# Antibody mutations at an interface with TerB

Target, the tellurite resistance protein TerB: MNFTEEFYEGLANLFYAVSMADKNMTVEEKKSIVKRVEKNWSNSNKSGSEQVYETLRSLIKDKSSSEEAYENFKNYYLTHQEEFSKDVIHDLLVAAHEISNSTAGKNKSELIILAKLYKLFKLA

Starting antibody Fv: VH: QVQLVQSGAEVKKPGASVKVSCKASGYTFLGHLMHWVRQAPGQGLEWMGRINPNSGDTKYAPRLQDRVTMTRDTSTSTVYMELSSLRSEDTAVYYCARGRAPDVPSLAYWGQGTTVTVSS VL: DVVMTQSPLSLPVTLGQPASISCKSSQSLLESNGGQDLNWFQQRPGQSPRRLIYEASFQSSGVPDRFSGSGSGTDFTLKISRVEAEDVGVYYCMQFFELPLTFGQGTRLEIK

Computed backbone of the complex, before any changes:
């Protein structure tokens, strides 16, 4: 099929890291992230949204830090770079900014994660 | 695609042991916990335990902890469940199952089941 | 252990009619973040269990839209809006709030 389970795990980790959700992500906030993923990276059978939602649930339950979740995404990206075309990267950066803006104002941790992301994609 | 393929049916006598295998494919084996669930004939589902294939750490249902052992072979992506001191009430279908997320036991994927019959 | 109680245990339904299955837990399954640690499974005759609903209300991939879940805390419901012949089987709720994982007794759905 289109995107793998591990690709969606990677996306969930990144968006968790950007959202500052490690402290208080609600079911409604998880739904919002899932809808953004569906918009840009849907599979025909909706397995991607299921994977993102459950991965976010796992990160919350483990009380994962934004840094840990970012490192999980980075490791996935570095070992699967062929999956990240310029269009995928563009859509991913747009989604990351939208998620960052939707929390009650940006904070320093969110800006640091975004800066790391631009450096990772060699855009800063 | 995720696949969980279990070993074939077993017939055992009371007091013996049985070891059921579950071979995983289509995902990173070390990244997800593997669970075992059994179902006696005409009965409901009973969780037996789970193993972390990366570390080998296990958690067992208290009712079975003295008789169940779960192991894995990382080179073949296979998990094993061994049940000792078998009794007739251990006659059941045994399933391996995996959650969709690493630490959430949502049990989204199931093996085909292995019938174990314990009879004198 | 968390005790999961399903009702009814036997559910005869006319084709095309709705069906509703109740699951009650002995303690709240609500996490501090609002997550509900309750899944629903279907087991057709001779088959492995199949997850229908995760976290009380979210439909699993590949599950028909006629299946929906609701509820919160200790009281949960699985609904089938229009029962079809392929829906025959046993339905289980399962909690994953704490170990050991525990299932309801099962609800056998059959066509009248």
């Amino acid at each position: 099929m289109n995107f793998t389970e591990e690709f969606y795990e990677g996306l969930a980790n990144l968006f968790y890291a950007v959202s500052m959700a490690d402290k208080n992500m609600t079911v409604e906030e998880k739904k919002s992230i899932v809808k953004r993923v569906e918009k840009n990276w849907s599979n025909s059978n909706k397995s991607g949204s299921e994977q993102v939602y459950e991965t976010l649930r796992s990160l919350i339950k483990d009380k994962s830090s934004s840094e840990e979740a970012y490192e999980n995404f980075k490791n996935y990206y570095l070992t699967h770079q062929e999956e990240f075309s310029k269009d995928v990267i563009h859509d991913l950066l747009v989604a990351a900014h939208e998620i960052s803006n939707s929390t009650a104002g940006k904070n320093k941790s969110e800006l640091i994660i975004l800066a790391k992301l631009y450096k990772l994609f060699k855009l800063a | 695609q995720v696949q969980l393929v279990q070993s074939g049916a077993e017939v055992k006598k009371p007091g013996a042991s049985v070891k059921v295998s579950c071979k995983a494919s289509g995902y990173t084996f070390l990244g997800h916990l593997m669970h075992w669930v059994r179902q006696a004939p005409g009965q409901g589902l009973e969780w037996m335990g789970r193993i972390n294939p990366n570390s080998g750490d296990t958690k067992y249902a208290p009712r079975l902890q003295d008789r169940v052992t779960m192991t894995r072979d990382t080179s073949t992506s296979t998990v094993y469940m061994e049940l000792s001191s078998l009794r007739s009430e251990d006659t059941a279908v045994y399933y391996c199952a995996r959650g969709r997320a690493p630490d959430v036991p949502s049990l989204a994927y199931w093996g085909q089941g292995t019938t174990v019959t314990v009879s004198s | 252990d968390v005790v999961m109680t399903q009702s009814p245990l036997s559910l005869p339904v006319t084709l095309g009619q709705p069906a509703s299955i109740s699951c009650k837990s002995s303690q709240s399954l609500l996490e501090s973040n609002g997550g509900q640690d309750l899944n629903w499974f279907q087991q057709r005759p001779g088959q492995s269990p199949r997850r229908l609903i995760y976290e009380a209300s979210f439909q699993s991939s590949g599950v028909p839209d006629r299946f929906s879940g609701s509820g919160s805390g200790t009281d949960f419901t699985l609904k089938i809006s229009r029962v079809e012949a392929e829906d025959v089987g046993v339905y289980y709720c399962m909690q994953f709030f704490e170990l050991p994982l525990t299932f309801g007794q099962g609800t056998r759905l059959e066509i009248k």

The site is largely helical and highly charged. TerB presents acidic E5, E6, E9, E50, E54 and D62 and basic K30, K31, R57 and K61, along with uncharged Q51, Y53, S58 and I60.

All structures and binding effects described here come from computed models of the complex, not from measurements. Residues are numbered sequentially along each chain. Each candidate is compared with the parent sequence, the best design up to that point, which changes only when a mutation is said to be kept.

## 1. Light-chain S60->A

Does the hydrogen bond from S60, in CDR-L2, to TerB E50 matter? Replacing the serine is predicted to be tolerated, without a gain. Alanine only grazes E50, so the bond appears dispensable.

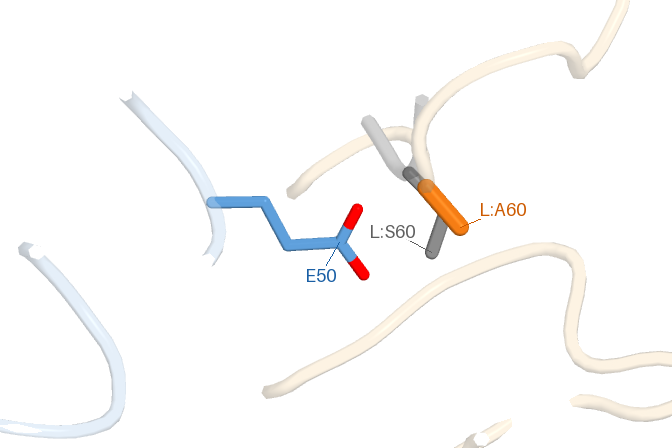
Light-chain S60->A beside TerB E50, with the old side chain in gray, the new one in orange and the target in blue. Throughout, dashed lines are the polar contacts of just the one model drawn; the description keeps to bonds found in a majority of the models.

## 2. Heavy-chain D103->S

What happens when serine replaces the CDR-H3 aspartate lying against TerB D62? Predicted binding is stronger, and the mutation is kept. S103 hydrogen-bonds to TerB S58 and D62, probably turning repulsion between two acids into a favorable polar contact.

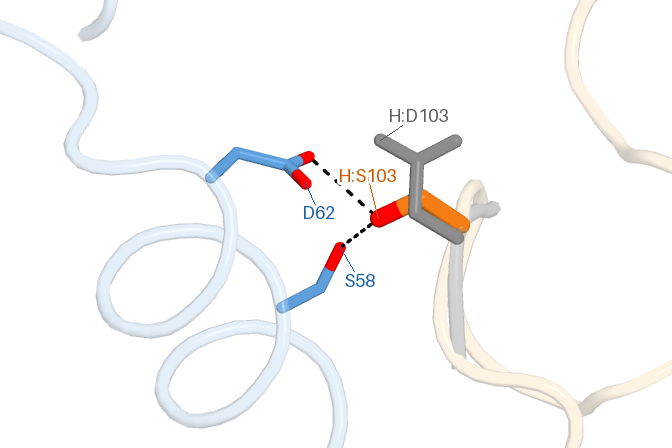
Heavy-chain D103->S with TerB S58 and D62.

## 3. Light-chain S32->L

How does leucine fare in place of CDR-L1 S32, which just brushes TerB N24? It is predicted to be severely damaging. L32 finds no lasting contact with TerB, and the contacts do not explain so large an effect.

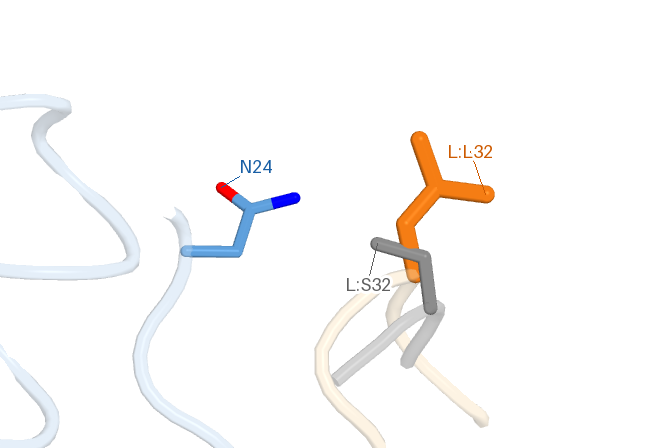
Light-chain S32->L with TerB N24.

## 4. Light-chain S61->R

S61 in CDR-L2 rests against TerB S47 and hydrogen-bonds to E50. What does arginine do here? Predicted binding is about the same.

R61 lies against E50 and retains the backbone hydrogen bond. Heavy-chain R100 loses its salt bridge to TerB E50 and gains one to E9, so the changes may cancel.

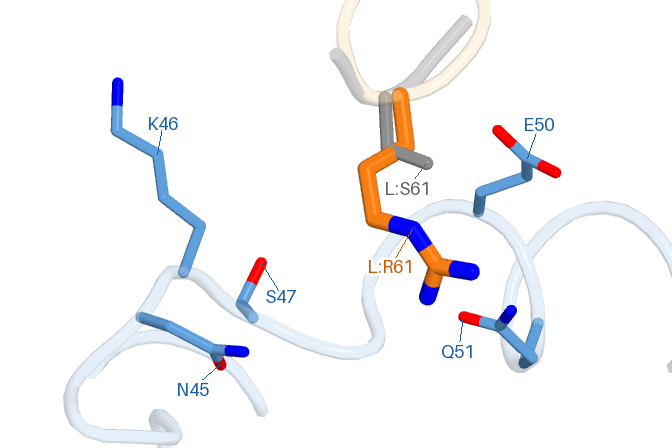
Light-chain S61->R with TerB N45, K46, S47, E50 and Q51.

## 5. Heavy-chain S103->Y

What if tyrosine replaces the serine that hydrogen-bonds to TerB S58 and D62? The mutation is expected to hurt. Y103 presses against both residues, but only its backbone hydrogen bond to S58 survives. The ring probably holds its hydroxyl too far out to do serine's job.

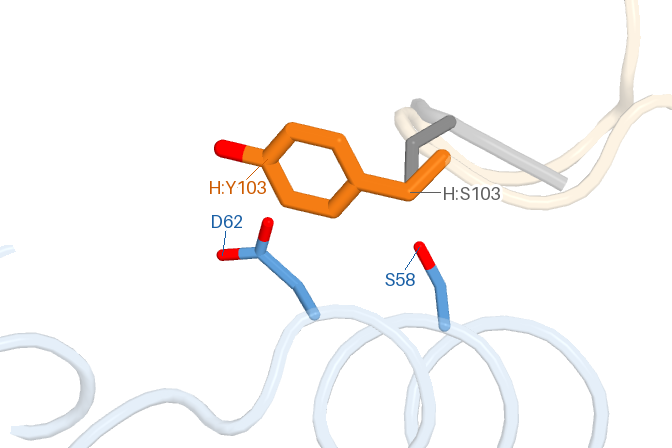
Heavy-chain S103->Y with TerB S58 and D62.

## 6. Heavy-chain S55->N

Does it matter if CDR-H2 S55, which has no stable contact with TerB, becomes asparagine? The change is predicted to be neutral. N55 does not engage the target either, which likely explains the result.

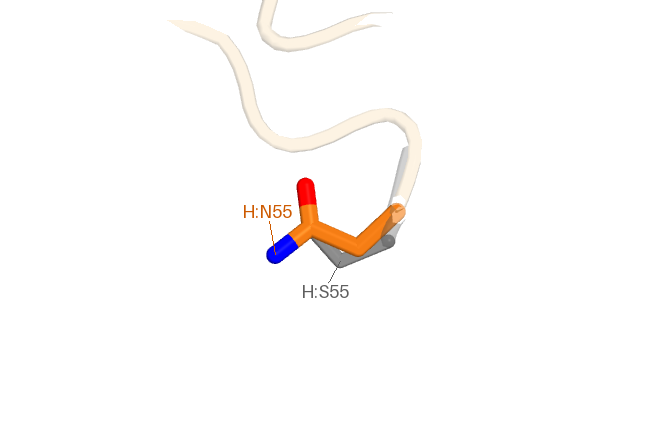
Heavy-chain S55->N, with no TerB residue near enough to show.

## 7. Heavy-chain H32->P/R100->S

H32 in CDR-H1 hydrogen-bonds to TerB E9, while R100 in CDR-H3 forms salt bridges with E5, E50 and E54 and hydrogen-bonds to Q51. What follows from replacing both? The result is a predicted loss.

P32 lets go of E9. S100 still touches Q51 and E54 but cannot form salt bridges, and heavy-chain A101 and S106 lose contacts with E54. A thinner polar network is a plausible cause, though this candidate cannot separate the two mutations.

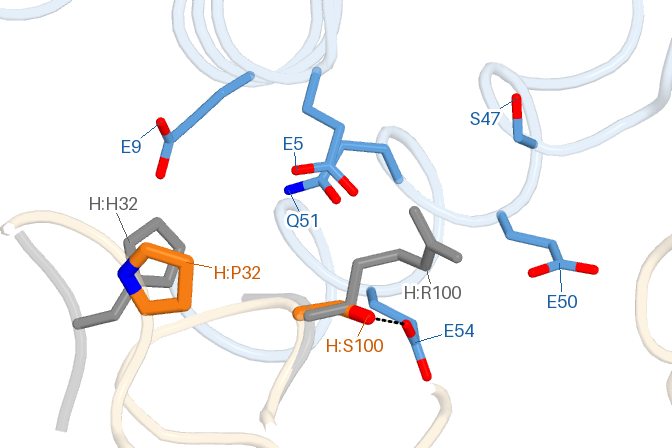
Heavy-chain H32->P/R100->S with TerB E5, E9, S47, E50, Q51 and E54.

## 8. Heavy-chain S106->E/light-chain E31->L

S106 in CDR-H3 hydrogen-bonds to TerB E54, and E31 in CDR-L1 pairs with TerB R57 and K61. How does the double mutation fare? Predicted binding is far weaker.

The antibody cannot be placed reliably on TerB, so the new contacts are unknown. An acid beside E54, the removal of a partner for R57 and K61, or both could be responsible.

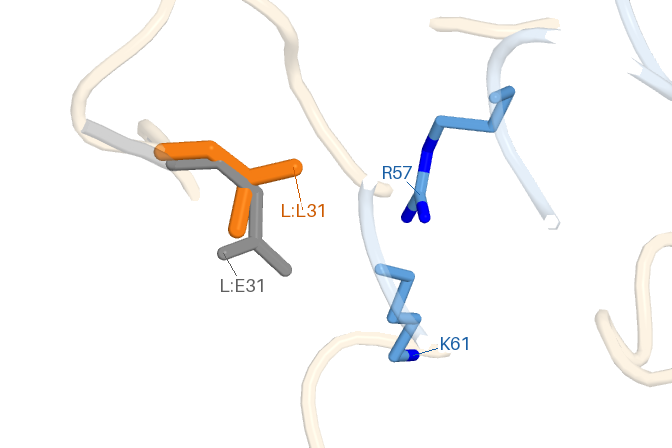
Light-chain E31->L with TerB R57 and K61.

## 9. Light-chain N33->D

In the parent sequence, CDR-L1 N33 touches TerB N24 and shares a backbone hydrogen bond with V27. What does a negative charge do here? It is predicted to be advantageous, and D33 is kept.

The aspartate forms salt bridges with TerB K30 and R57, makes a backbone hydrogen bond to K30 and sits against I60. Light-chain E31 gives up R57, and light-chain E55 loses its hydrogen bond to TerB Y53. Engaging both basic residues seems to outweigh these costs.

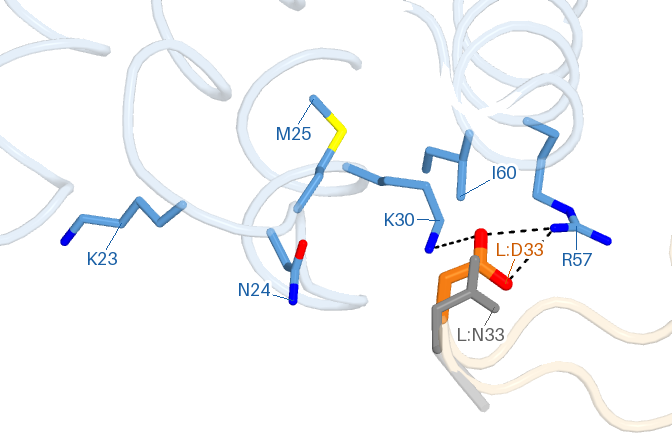
Light-chain N33->D with TerB K23, N24, M25, K30, R57 and I60.

## 10. Light-chain D33->Q/G35->L

D33 bridges TerB K30 and R57, while nearby G35 scarcely reaches R57. What if both become larger, uncharged residues? The candidate shows a large predicted loss.

Q33 touches only TerB N24, L35 leans on R57, and light-chain D37 loses its salt bridge to TerB K61. The missing charge probably contributes, and the loop may also need glycine's flexibility.

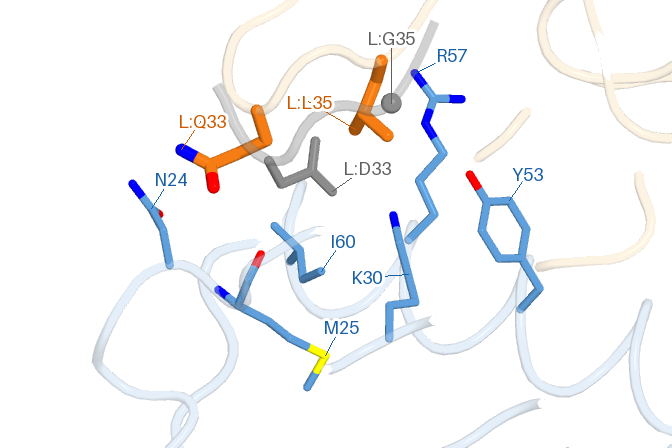
Light-chain D33->Q/G35->L with TerB N24, M25, K30, Y53, R57 and I60.

## 11. Heavy-chain R100->Q/light-chain D37->G

R100 now pairs with TerB E5 and E54, and CDR-L1 D37 with TerB R57 and K61. What is the effect of removing both charges? Predicted binding hardly changes.

Q100 hydrogen-bonds to TerB E5 and Q51. G37 has no lasting target contact, but light-chain E31 regains its salt bridge to R57. These replacement contacts may make up for the lost ones.

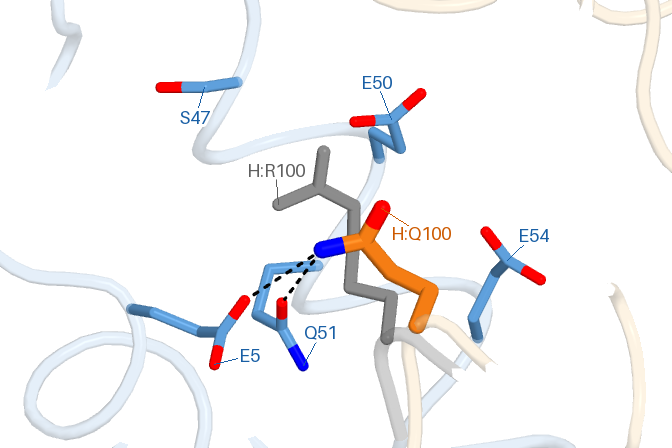
Heavy-chain R100->Q with TerB E5, S47, E50, Q51 and E54.

## 12. Light-chain F58->V

Can valine stand in for the CDR-L2 phenylalanine that rests on TerB Y53? The swap is predicted to be damaging. V58 makes no stable target contact, suggesting that this position needs the reach and broad face of the ring as well as hydrophobicity.

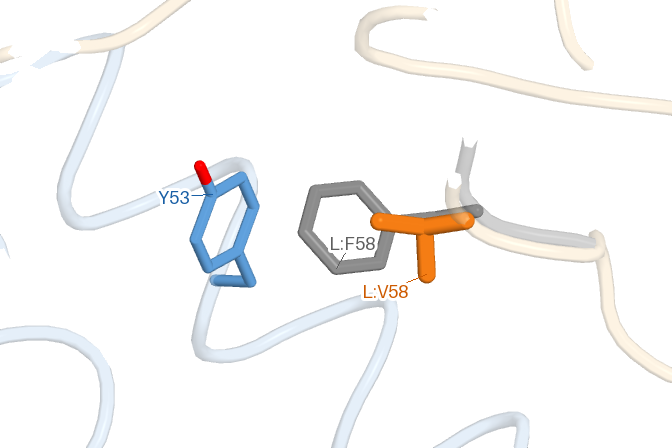
Light-chain F58->V with TerB Y53.

## 13. Heavy-chain R100->S

What does serine do on its own in place of R100, the partner of TerB E5, Q51 and E54? It is predicted to be tolerated, with no gain, although S100 holds no steady contact with TerB.

Arginine's salt bridges apparently add little net benefit, perhaps because pairing charges costs them contact with water. This points toward heavy-chain H32->P as the problem in candidate 7, though the parent sequence there is different.

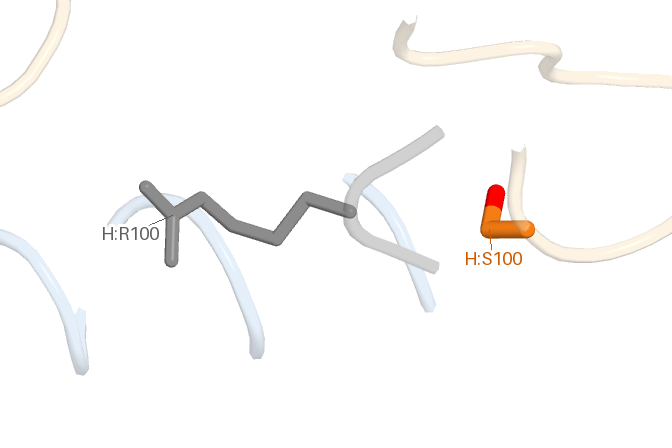
Heavy-chain R100->S, with the old binder overlaid on the new pose and no TerB residue near enough to show.

## 14. Heavy-chain L30->T/R100->P

L30 in CDR-H1 has no regular target partner, whereas R100 contacts TerB E5, Q51 and E54. How do threonine and proline compare? Together they are expected to hurt.

T30 remains unengaged, and P100 touches Q51 and E54 without salt bridges. Since serine is tolerated at 100, lost charge is an unlikely explanation. Proline may constrain CDR-H3, or L30 may have a structural role.

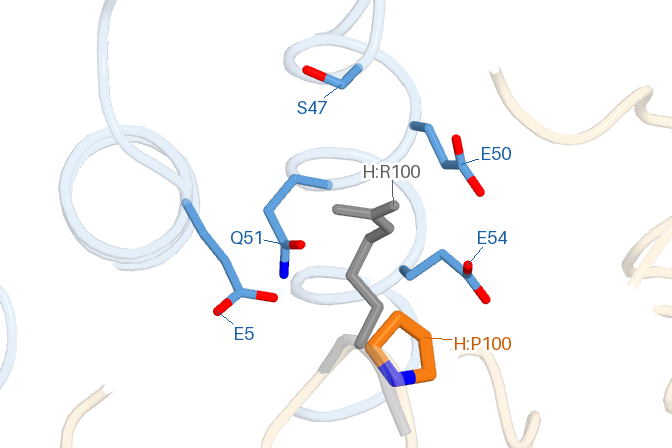
Heavy-chain R100->P with TerB E5, S47, E50, Q51 and E54.

## 15. Heavy-chain S103->T

What does an extra methyl group do at S103, which hydrogen-bonds to TerB D62 in the parent sequence? Predicted binding stays level. T103 hydrogen-bonds to TerB S58 and D62, consistent with a preference for a hydroxyl close to the backbone.

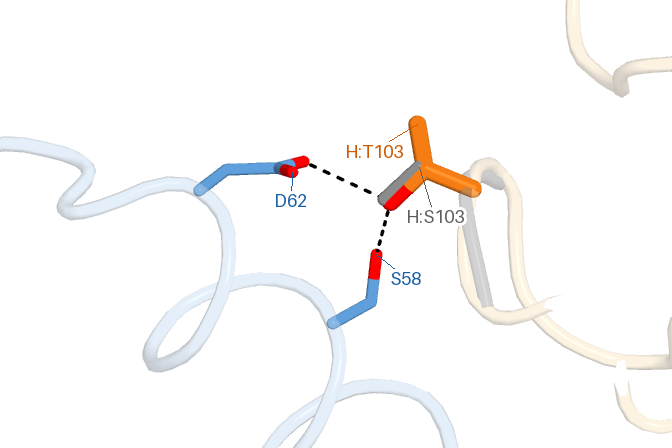
Heavy-chain S103->T with TerB S58 and D62.

## 16. Heavy-chain Y109->F/light-chain G35->R

Y109 in CDR-H3 only skims TerB E5, as G35 does TerB R57. What comes of changing these marginal contacts? The pair is expected to hurt badly.

F109 has no stable target contact. R35 lies against TerB Y53 and R57, bringing its positive charge close to K30 and R57, and light-chain D33 loses some of its contacts with them. Repulsion and crowding are likely causes, although neither mutation is tested alone.

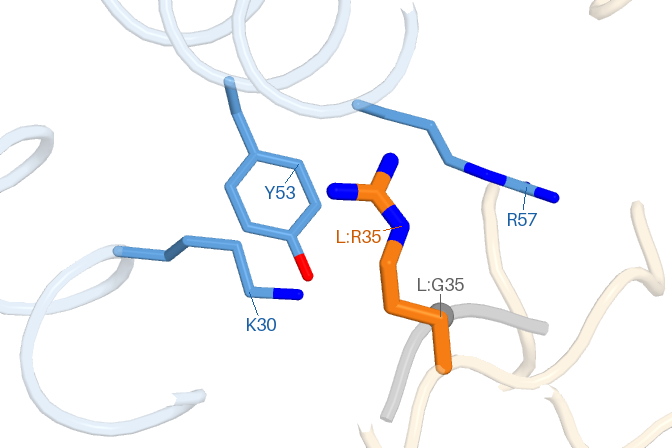
Light-chain G35->R with TerB K30, Y53 and R57.

## 17. Heavy-chain R100->K/V104->L

R100 pairs with TerB E5 and E54, and V104 sits against TerB R57 and S58. What do two conservative CDR-H3 mutations bring? They give a predicted gain, and both are kept.

K100 forms salt bridges with TerB E5 and E50. L104 extends its packing to E54 and adds a backbone hydrogen bond to S58, while heavy-chain P102 meets TerB E9. Leucine may cover the helix more fully, but the credit belongs to the pair.

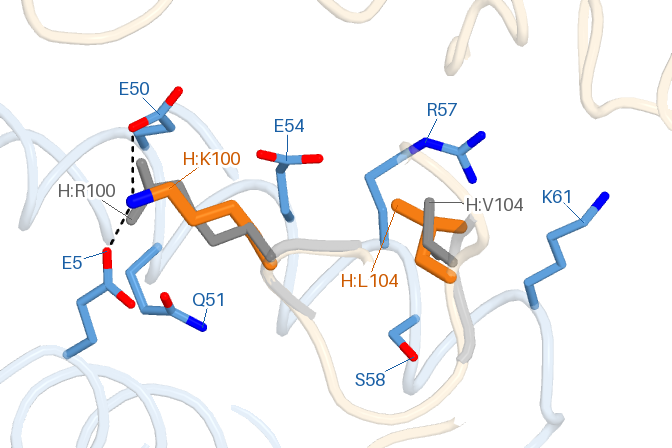
Heavy-chain R100->K/V104->L with TerB E5, E50, Q51, E54, R57, S58 and K61.

## The best design

Candidate 17 is the best overall, with far stronger predicted binding than the start. It carries heavy-chain R100->K/D103->S/V104->L and light-chain N33->D.

Final sequence: VH: QVQLVQSGAEVKKPGASVKVSCKASGYTFLGHLMHWVRQAPGQGLEWMGRINPNSGDTKYAPRLQDRVTMTRDTSTSTVYMELSSLRSEDTAVYYCARGKAPSLPSLAYWGQGTTVTVSS VL: DVVMTQSPLSLPVTLGQPASISCKSSQSLLESDGGQDLNWFQQRPGQSPRRLIYEASFQSSGVPDRFSGSGSGTDFTLKISRVEAEDVGVYYCMQFFELPLTFGQGTRLEIK

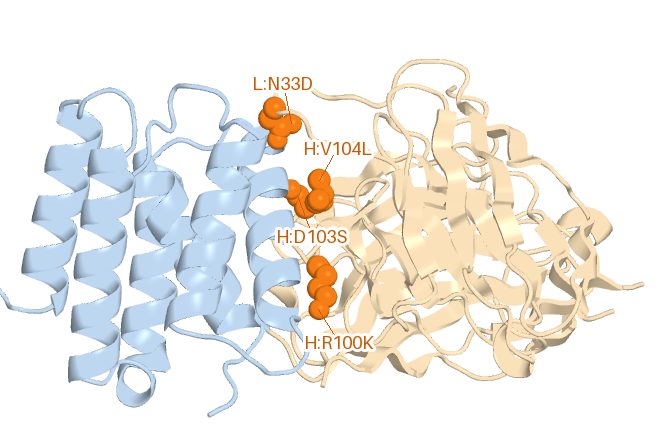
The final complex, with TerB in pale blue, the antibody in pale orange and side chains that differ from the start as orange spheres.

## What TerB wants from a binder

On the heavy chain, the predictions favor a small hydroxyl side chain, serine or threonine, at 103 to meet TerB S58 and D62. They also favor lysine at 100 together with leucine at 104, although position 100 need not be charged. Heavy-chain T28, H32 and S106 supply hydrogen bonds to TerB E6, E9 and E54, respectively, but their separate contributions are untested.

On the light chain, the predictions favor an acidic CDR-L1 facing TerB K30, R57 and K61, with aspartate at 33 supported by E31 and D37. Phenylalanine at 58 suits TerB Y53 better than valine does. Light-chain R51, Y54 and E55 add salt bridges and packing but are never varied, while positions 60 and 61 allow some freedom.

The predictions argue against aspartate or tyrosine at heavy-chain 103 and leucine at light-chain 32. Evidence from paired mutations, which is less certain, also warns against proline at heavy-chain 32 or 100, an acid at heavy-chain 106, uncharged replacements for light-chain E31 or D33, and a bulky or positive side chain in place of light-chain G35.